The target is a glyoxalase/bleomycin resistance protein/dioxygenase from Burkholderia.

Target sequence: MTETTPTMKLNHLSFPSADTLATARFFERYLGFTIAGSWDKSWILKRPGFDVVIDHVGDGVPAWPTNFHVGFELPSLDAVHALFARFKEEGVAMETDVFNNGRGSRFFCRAPGGVMFELNTRADAAPEYQGTFDD

Starting nanobody (VHH), numbered sequentially: QVKLQESGGGLVQPGGSLRLSCASSVPISRFNSLGWYRQAPGKQRELVAGIFEKEIILYADSVKGRFTISRDDAKNTVFLQMNSLTTEDTAVYYCNAFKKVGGDLLDYWGQGTQVTVSS

This is the structural model for those sequences.
């Protein structure tokens, strides 16, 4: 008997933030989300098929596990460099320069409120990594 | 059943004004957030103005100083006063209400009203 995984869709992520409105505005300004609602200082943001929830935490700064992050893929190497330059100019907290370890050019940064994320492309990835994240 | 109905759209010349209304079939005090969104042809829907947590008011940068969102809880109505209109404001405008119920996040949309800014 073959068991099948039910049809399912990854439809959201939830993060804590030390400054939830600032995080929500960052996602709206730079990451293609629309602010859709709020409750108890938490926010929901939407893009086609995927939601982000920015959770209010008490008075503390969230403690993030080492290397916790969310990745966003850009369509080209030029797009990665352009966004990197814009983030530097606009004072985004940069964790790295642009680098390529064979998997395509990428950089890491932090949104206001502490969440880390990766901006990457596969456009310059080595051939054996071109299928990474494909269905 | 929650129903939202927009009105007040239409054709207006650049520099003109319009006031949009959104009537709710239930008390608007039940919602965590109320907002106006717009969608122009070929673009994604964007937040124009919203009232969040009853007192946080956010505007899109492109409309700050020109548009004002307000609410009248006794009439169950949300308004968008739109002044100094430009052709860039041409879009379908949608009313949205948002509510958290337990672990569920629910939103309600009107059918939209067309705003056209043209000479």

All structures and effects on binding described here are computed predictions, not measurements.

## Mutant 1: D107F

Phenylalanine replaces the binder's D107, a CDR3 residue with no consistent target contact. The mutant is a better predicted binder than the starting design and becomes the incumbent. F107 rests against target strand residues A36 and I44, while binder S33 loses a hydrogen bond to target S38 but keeps the one to its backbone. The ring probably helps by covering a nonpolar patch poorly suited to aspartate.

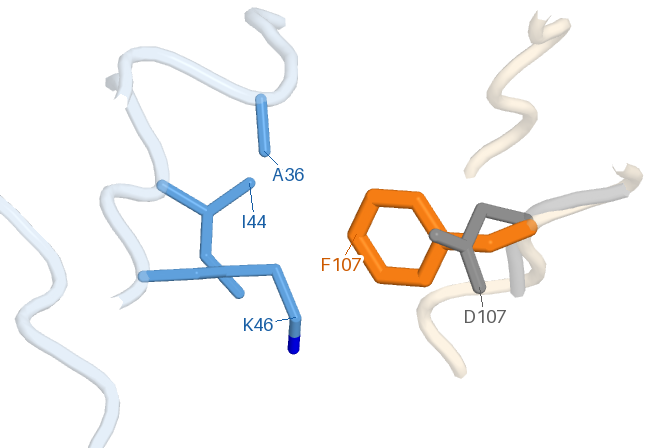
D107F, with the old side chain in gray, the new one in orange and target residues A36, I44 and K46 in blue. Throughout, dashed lines are the polar contacts of just the one model drawn; a bond that most other predictions lack is treated as absent in the text.

## Mutant 2: I56R

In CDR2, I56 lies against target W43 and is changed to arginine. This is predicted to impair binding, so I56 stays. R56 still meets W43 and also reaches target L21, but binder Q44 loses contact with target P48. A charged group may be a poor match for the hydrophobic side chains of L21 and W43.

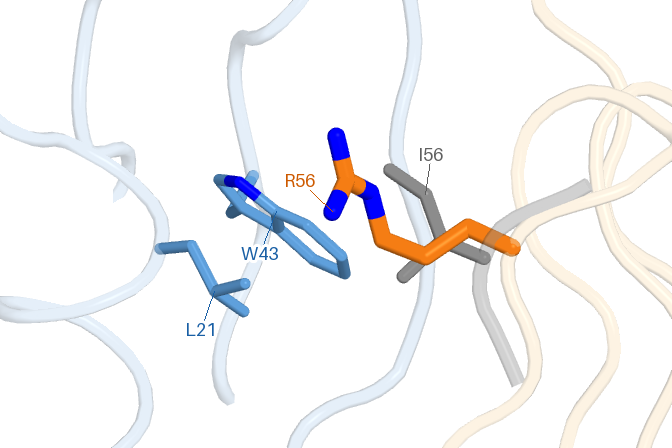
I56R beside target residues L21 and W43.

## Mutant 3: F52L

The binder's F52, also in CDR2, covers target strand residues I35, G37, S38 and W43. Replacing it with leucine brings a large predicted loss, and the incumbent stands. The mutant cannot be placed reliably on the target. Since G37 has no side chain, a flat ring can plausibly lie close to the strand there in a way that branched leucine cannot.

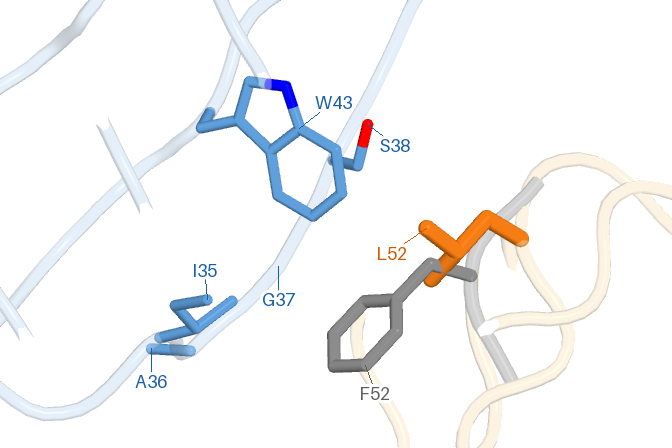
F52L with target residues I35, G37, S38 and W43.

## Mutant 4: L58M

Methionine takes the place of CDR2 residue L58, which touches L21 and R25 on a target helix as well as W43. The mutant comes out behind the incumbent in the prediction and is dropped. M58 keeps R25 and W43 but trades L21 for target I35. Losing L21, or the cost of ordering a more flexible chain, may account for the difference.

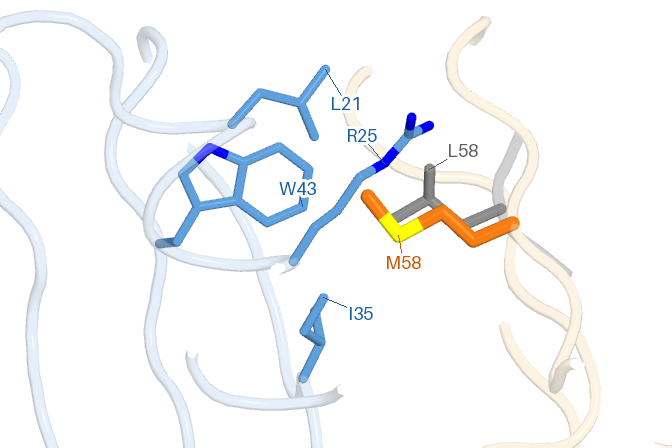
L58M among target residues L21, R25, I35 and W43.

## Mutant 5: E53I

CDR2 residue E53 contacts target S38 and W39 and hydrogen-bonds to the loop backbone at D40 and K41, despite the nearby negative charge of D40. With isoleucine here, the nanobody is predicted to bind more weakly, and E53 is retained. I53 touches only S38, bonding to it through its own backbone. Binder S33 loses its bond to the S38 backbone, and binder K54 approaches the like charge of target K41. Giving up W39 and the loop seems to outweigh any relief of repulsion from D40.

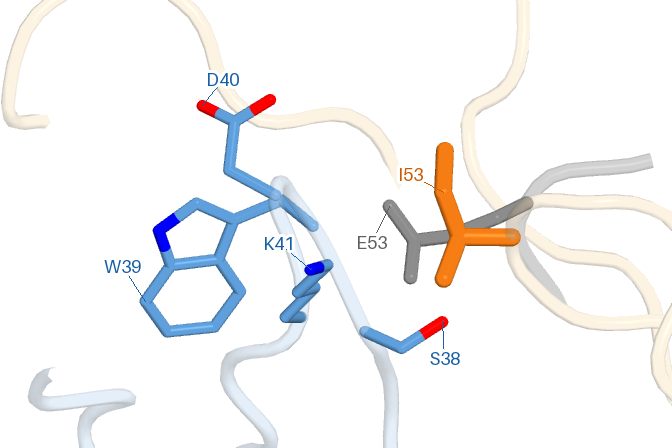
E53I near target residues S38, W39, D40 and K41.

## Mutant 6: F107I

The binder's acquired F107, in contact with target A36 and I44, is changed to isoleucine. The result is a poorer predicted binder, so phenylalanine remains. I107 touches only target K46. Hydrophobicity alone appears insufficient, as the shorter side chain no longer reaches the patch that the ring covers.

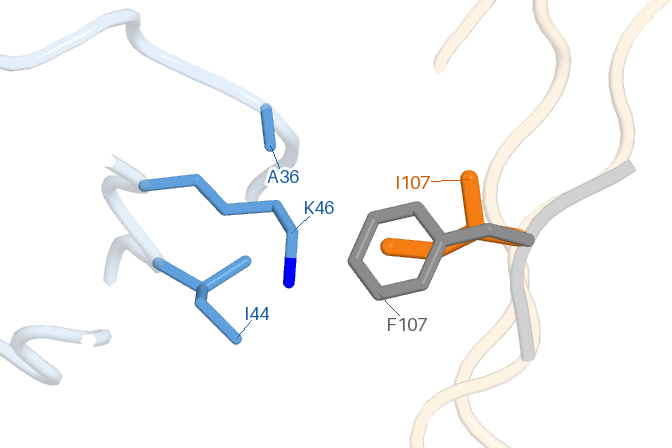
F107I with target residues A36, I44 and K46.

## Mutant 7: L58R

Arginine replaces binder L58 where it meets target L21, R25 and W43. The mutant falls far behind in the prediction and is discarded. No dependable binding arrangement emerges, so its contacts are unknown. A likely difficulty is the placement of a positive charge beside R25 in otherwise largely nonpolar surroundings.

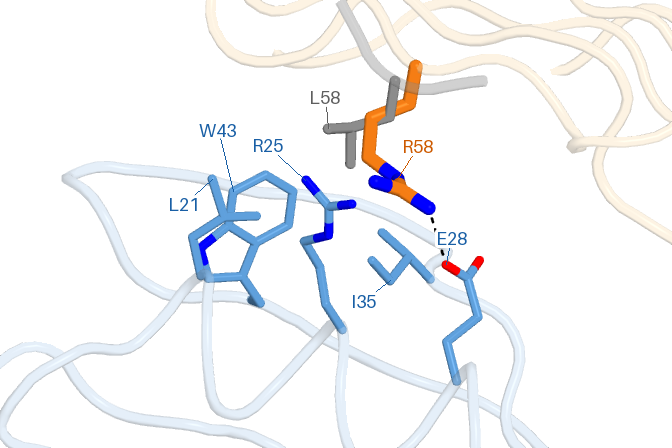
L58R with target residues L21, R25, E28, I35 and W43.

## Mutant 8: F98I

In the incumbent, CDR3 residue F98 sits against target G37 and W39. Its replacement by isoleucine is predicted to impair binding severely and is not adopted. The modelled complex is too uncertain for contacts to be assigned. The original ring presumably fits over the glycine and against the tryptophan better than a shorter, branched side chain can.

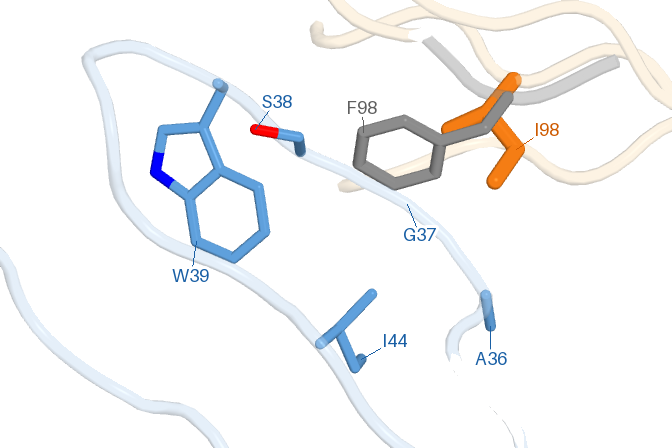
F98I near target residues G37, S38, W39 and I44.

## Mutant 9: S33L

S33 of CDR1, which hydrogen-bonds to the backbone of target S38, becomes leucine. Predicted binding is much weaker, and serine is kept. The nanobody has no well-defined position on the target. Leucine lacks the bonding hydroxyl and may also be too bulky to sit so near the strand.

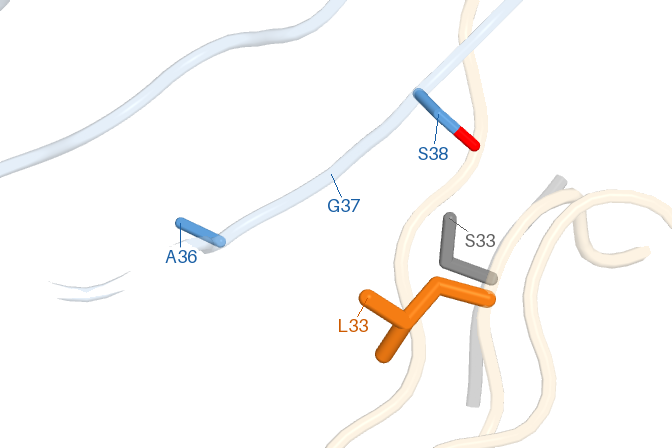
S33L opposite target residues A36, G37 and S38.

## Mutant 10: F52A

Alanine removes the binder's F52 ring from target I35, G37, S38 and W43. This mutant is a far poorer predicted binder, leaving the incumbent in place. A52 retains only W43. Binder S33 and E53 lose their bonds to the target backbone at S38 and K41, respectively, and new contacts such as binder N32 with target W39 do not compensate. The ring may thus both cover the strand and position its polar neighbors.

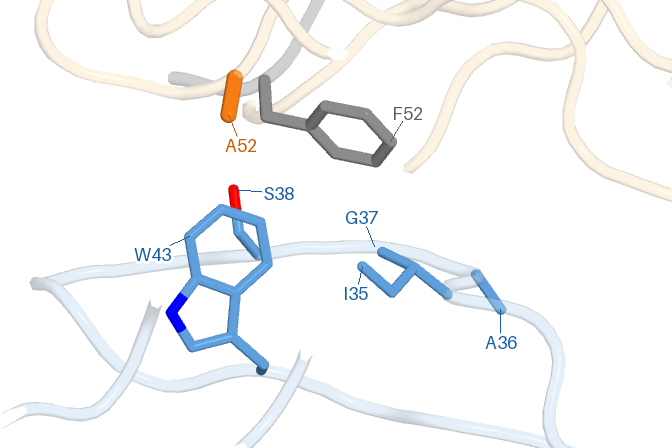
F52A beside target residues I35, G37, S38 and W43.

## Mutant 11: L58Y

Binder L58, lying among target L21, R25 and W43, is exchanged for tyrosine. A large predicted loss follows, and L58 stays. Y58 hydrogen-bonds to target R25 and E28 and leans on R25 and I35, but leaves L21 and W43. The new polar bonds apparently cannot make up for leucine's hydrophobic fit, in keeping with the milder loss for methionine, which retains W43.

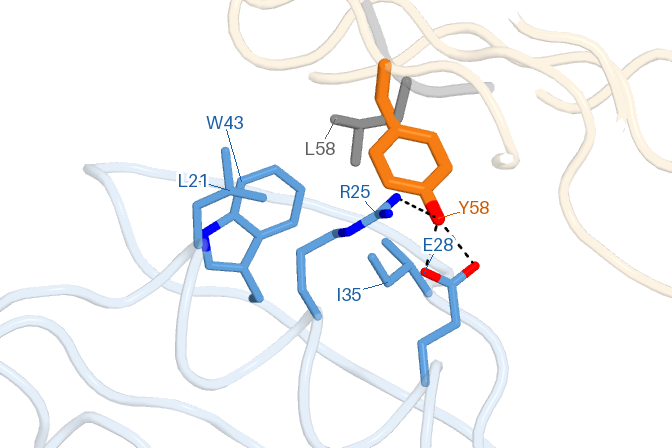
L58Y among target residues L21, R25, E28, I35 and W43.

## Mutant 12: E53D

Aspartate shortens binder E53, which touches target S38 and W39 and bonds to the D40 and K41 backbone. Predicted binding is essentially unchanged, and the incumbent is kept. D53 reproduces these interactions and remains near the charge of D40, which suggests that the shorter acid has enough reach.

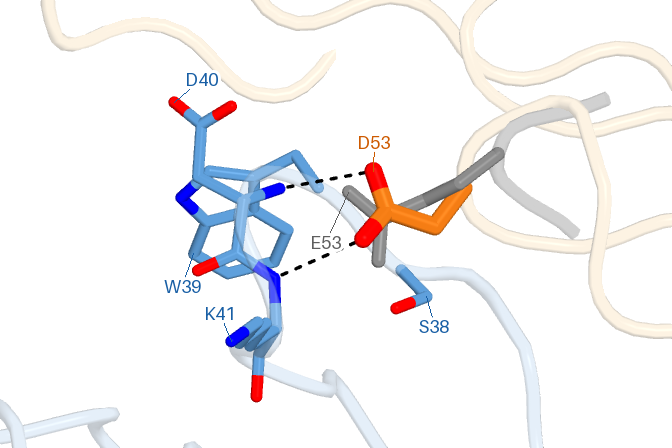
E53D with target residues S38, W39, D40 and K41.

## Mutant 13: E53L

Leucine replaces the same binder glutamate, removing the carboxylate that bonds to the target loop at D40 and K41. The mutant comes out about level in the prediction and is not carried forward. L53 lies against target S38, W39, K41 and W43, and its backbone bonds to S38. Binder I56 loses W43, and binder S33 loses its bond to S38, as it does in E53I.

An acid therefore seems dispensable at binder position 53. Glutamate, aspartate and leucine all reach target W39 and K41, whereas isoleucine does not, which may be the distinction that matters.

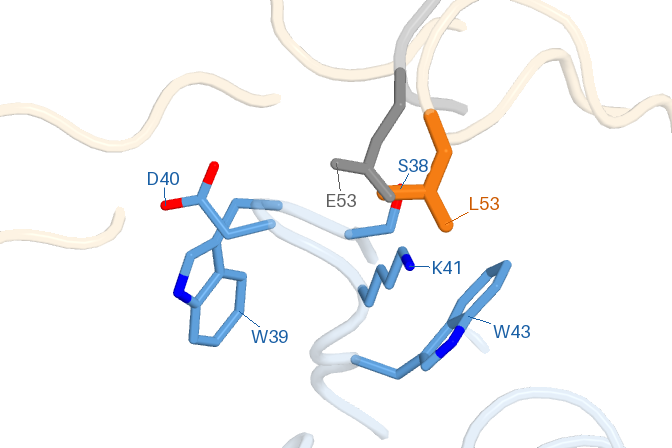
E53L with target residues S38, W39, D40, K41 and W43.

## Mutant 14: F52W

Tryptophan is substituted for binder F52 over target I35, G37, S38 and W43. The replacement is predicted to impair binding, though less than leucine or alanine, and F52 remains. W52 keeps all these contacts and adds target A36, so the contacts do not explain the loss. The site may favor an aromatic ring yet accommodate the larger one less comfortably.

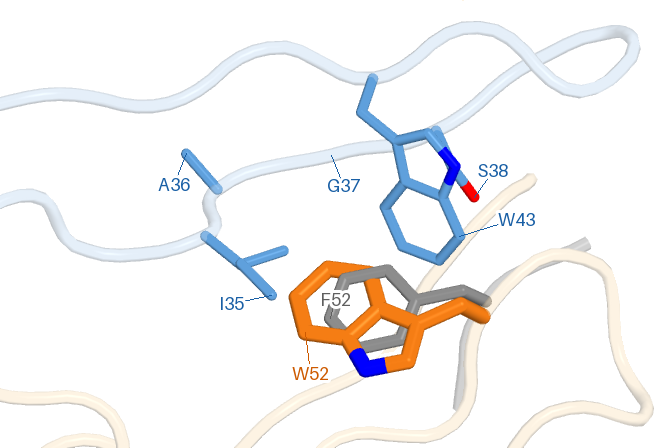
F52W near target residues I35, A36, G37, S38 and W43.

## Mutant 15: R30S

R30 in CDR1 makes no lasting contact with the target and is changed to serine. The mutant is predicted to bind more tightly and becomes the incumbent, now carrying R30S+D107F. S30 has no persistent target partner either, so direct contacts offer no explanation. An indirect effect on loop conformation or overall charge is possible.

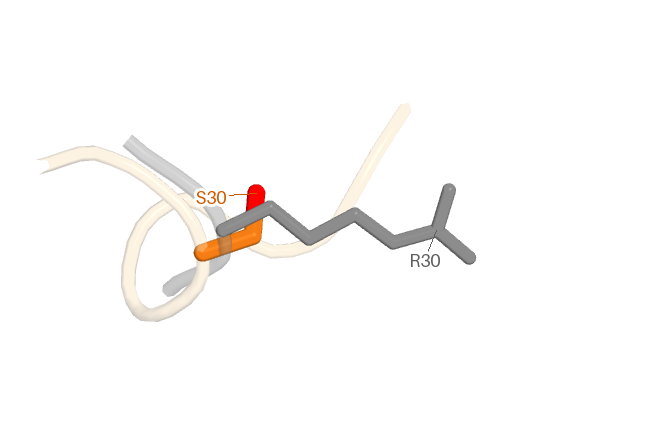
R30S, with no target residue close enough to be drawn.

## Mutant 16: S33Y

Tyrosine replaces binder S33, the hydrogen-bond partner of the target's S38 backbone. The predicted loss against the new incumbent is large, and S33 is retained. As with leucine, the model finds no trustworthy placement. Because E53L loses the S33 bond at no evident net cost, crowding is a likelier cause of both results than loss of that bond alone.

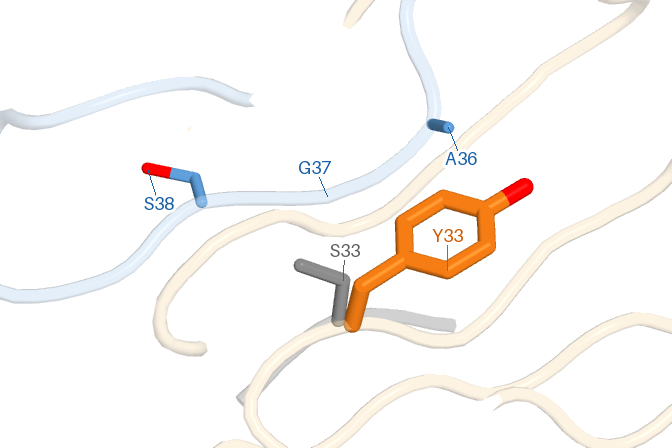
S33Y opposite target residues A36, G37 and S38.

## Mutant 17: N96L

CDR3 residue N96, which only grazes target A36, becomes leucine. The prediction shows no appreciable change in binding, so asparagine stays. L96 makes fuller contact with A36, binder F98 reaches target I44, and binder S33 regains a hydrogen bond to target S38. These added contacts bring no net benefit, for reasons that are not apparent.

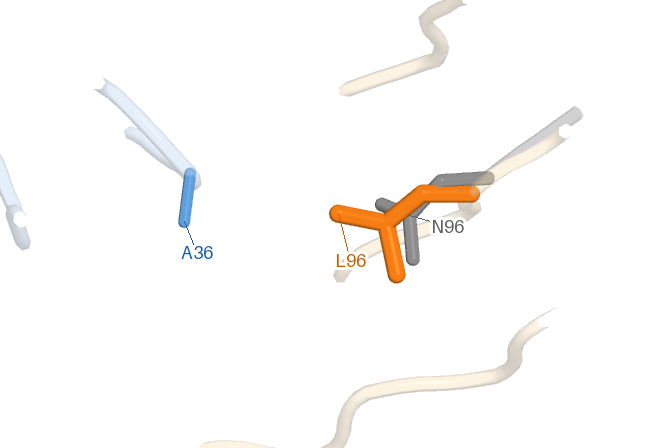
N96L beside target residue A36.

## Best design and what the target favors

The best design is R30S+D107F. It is a far better predicted binder than the starting nanobody, and its interface is modelled with moderate confidence.

Final sequence: QVKLQESGGGLVQPGGSLRLSCASSVPISSFNSLGWYRQAPGKQRELVAGIFEKEIILYADSVKGRFTISRDDAKNTVFLQMNSLTTEDTAVYYCNAFKKVGGDLLFYWGQGTQVTVSS

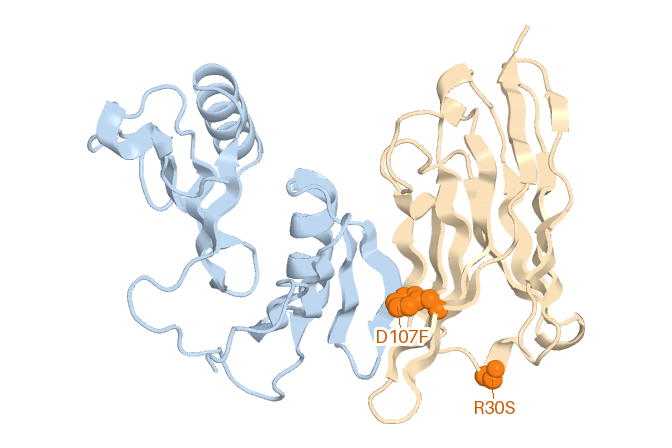
The final complex, with the target in pale blue, the binder in pale orange and the replaced side chains S30 and F107 as orange spheres.

The predictions favor flat aromatic side chains over the target's strands. Phenylalanine is the best residue tried at binder position 52, over target I35, G37, S38 and W43; at 98, against G37, S38 and W39; and at 107, against A36, I44 and K46. Leucine is preferred at binder position 58, bridging the target helix and W43, and isoleucine is preferred to arginine at 56. Position 33 appears to need a small residue such as serine, while 53 accepts an acid or a leucine that reaches target W39 and K41. Serine is favored over arginine at binder position 30 without any stable contact.

Other modelled contacts remain untested. Binder Y37 and R45 meet target T34, binder Q44 touches target P48, binder K100 and L105 lie against target W39, and binder D61 forms a salt bridge with target R29.

The predictions disfavor aliphatic replacements for the binder's F52, F98 and F107, a larger ring at 52, bulk at 33, isoleucine at 53, and arginine at 56 or 58. They also weigh against methionine or tyrosine at 58, which gain new contacts while giving up leucine's fit against target L21.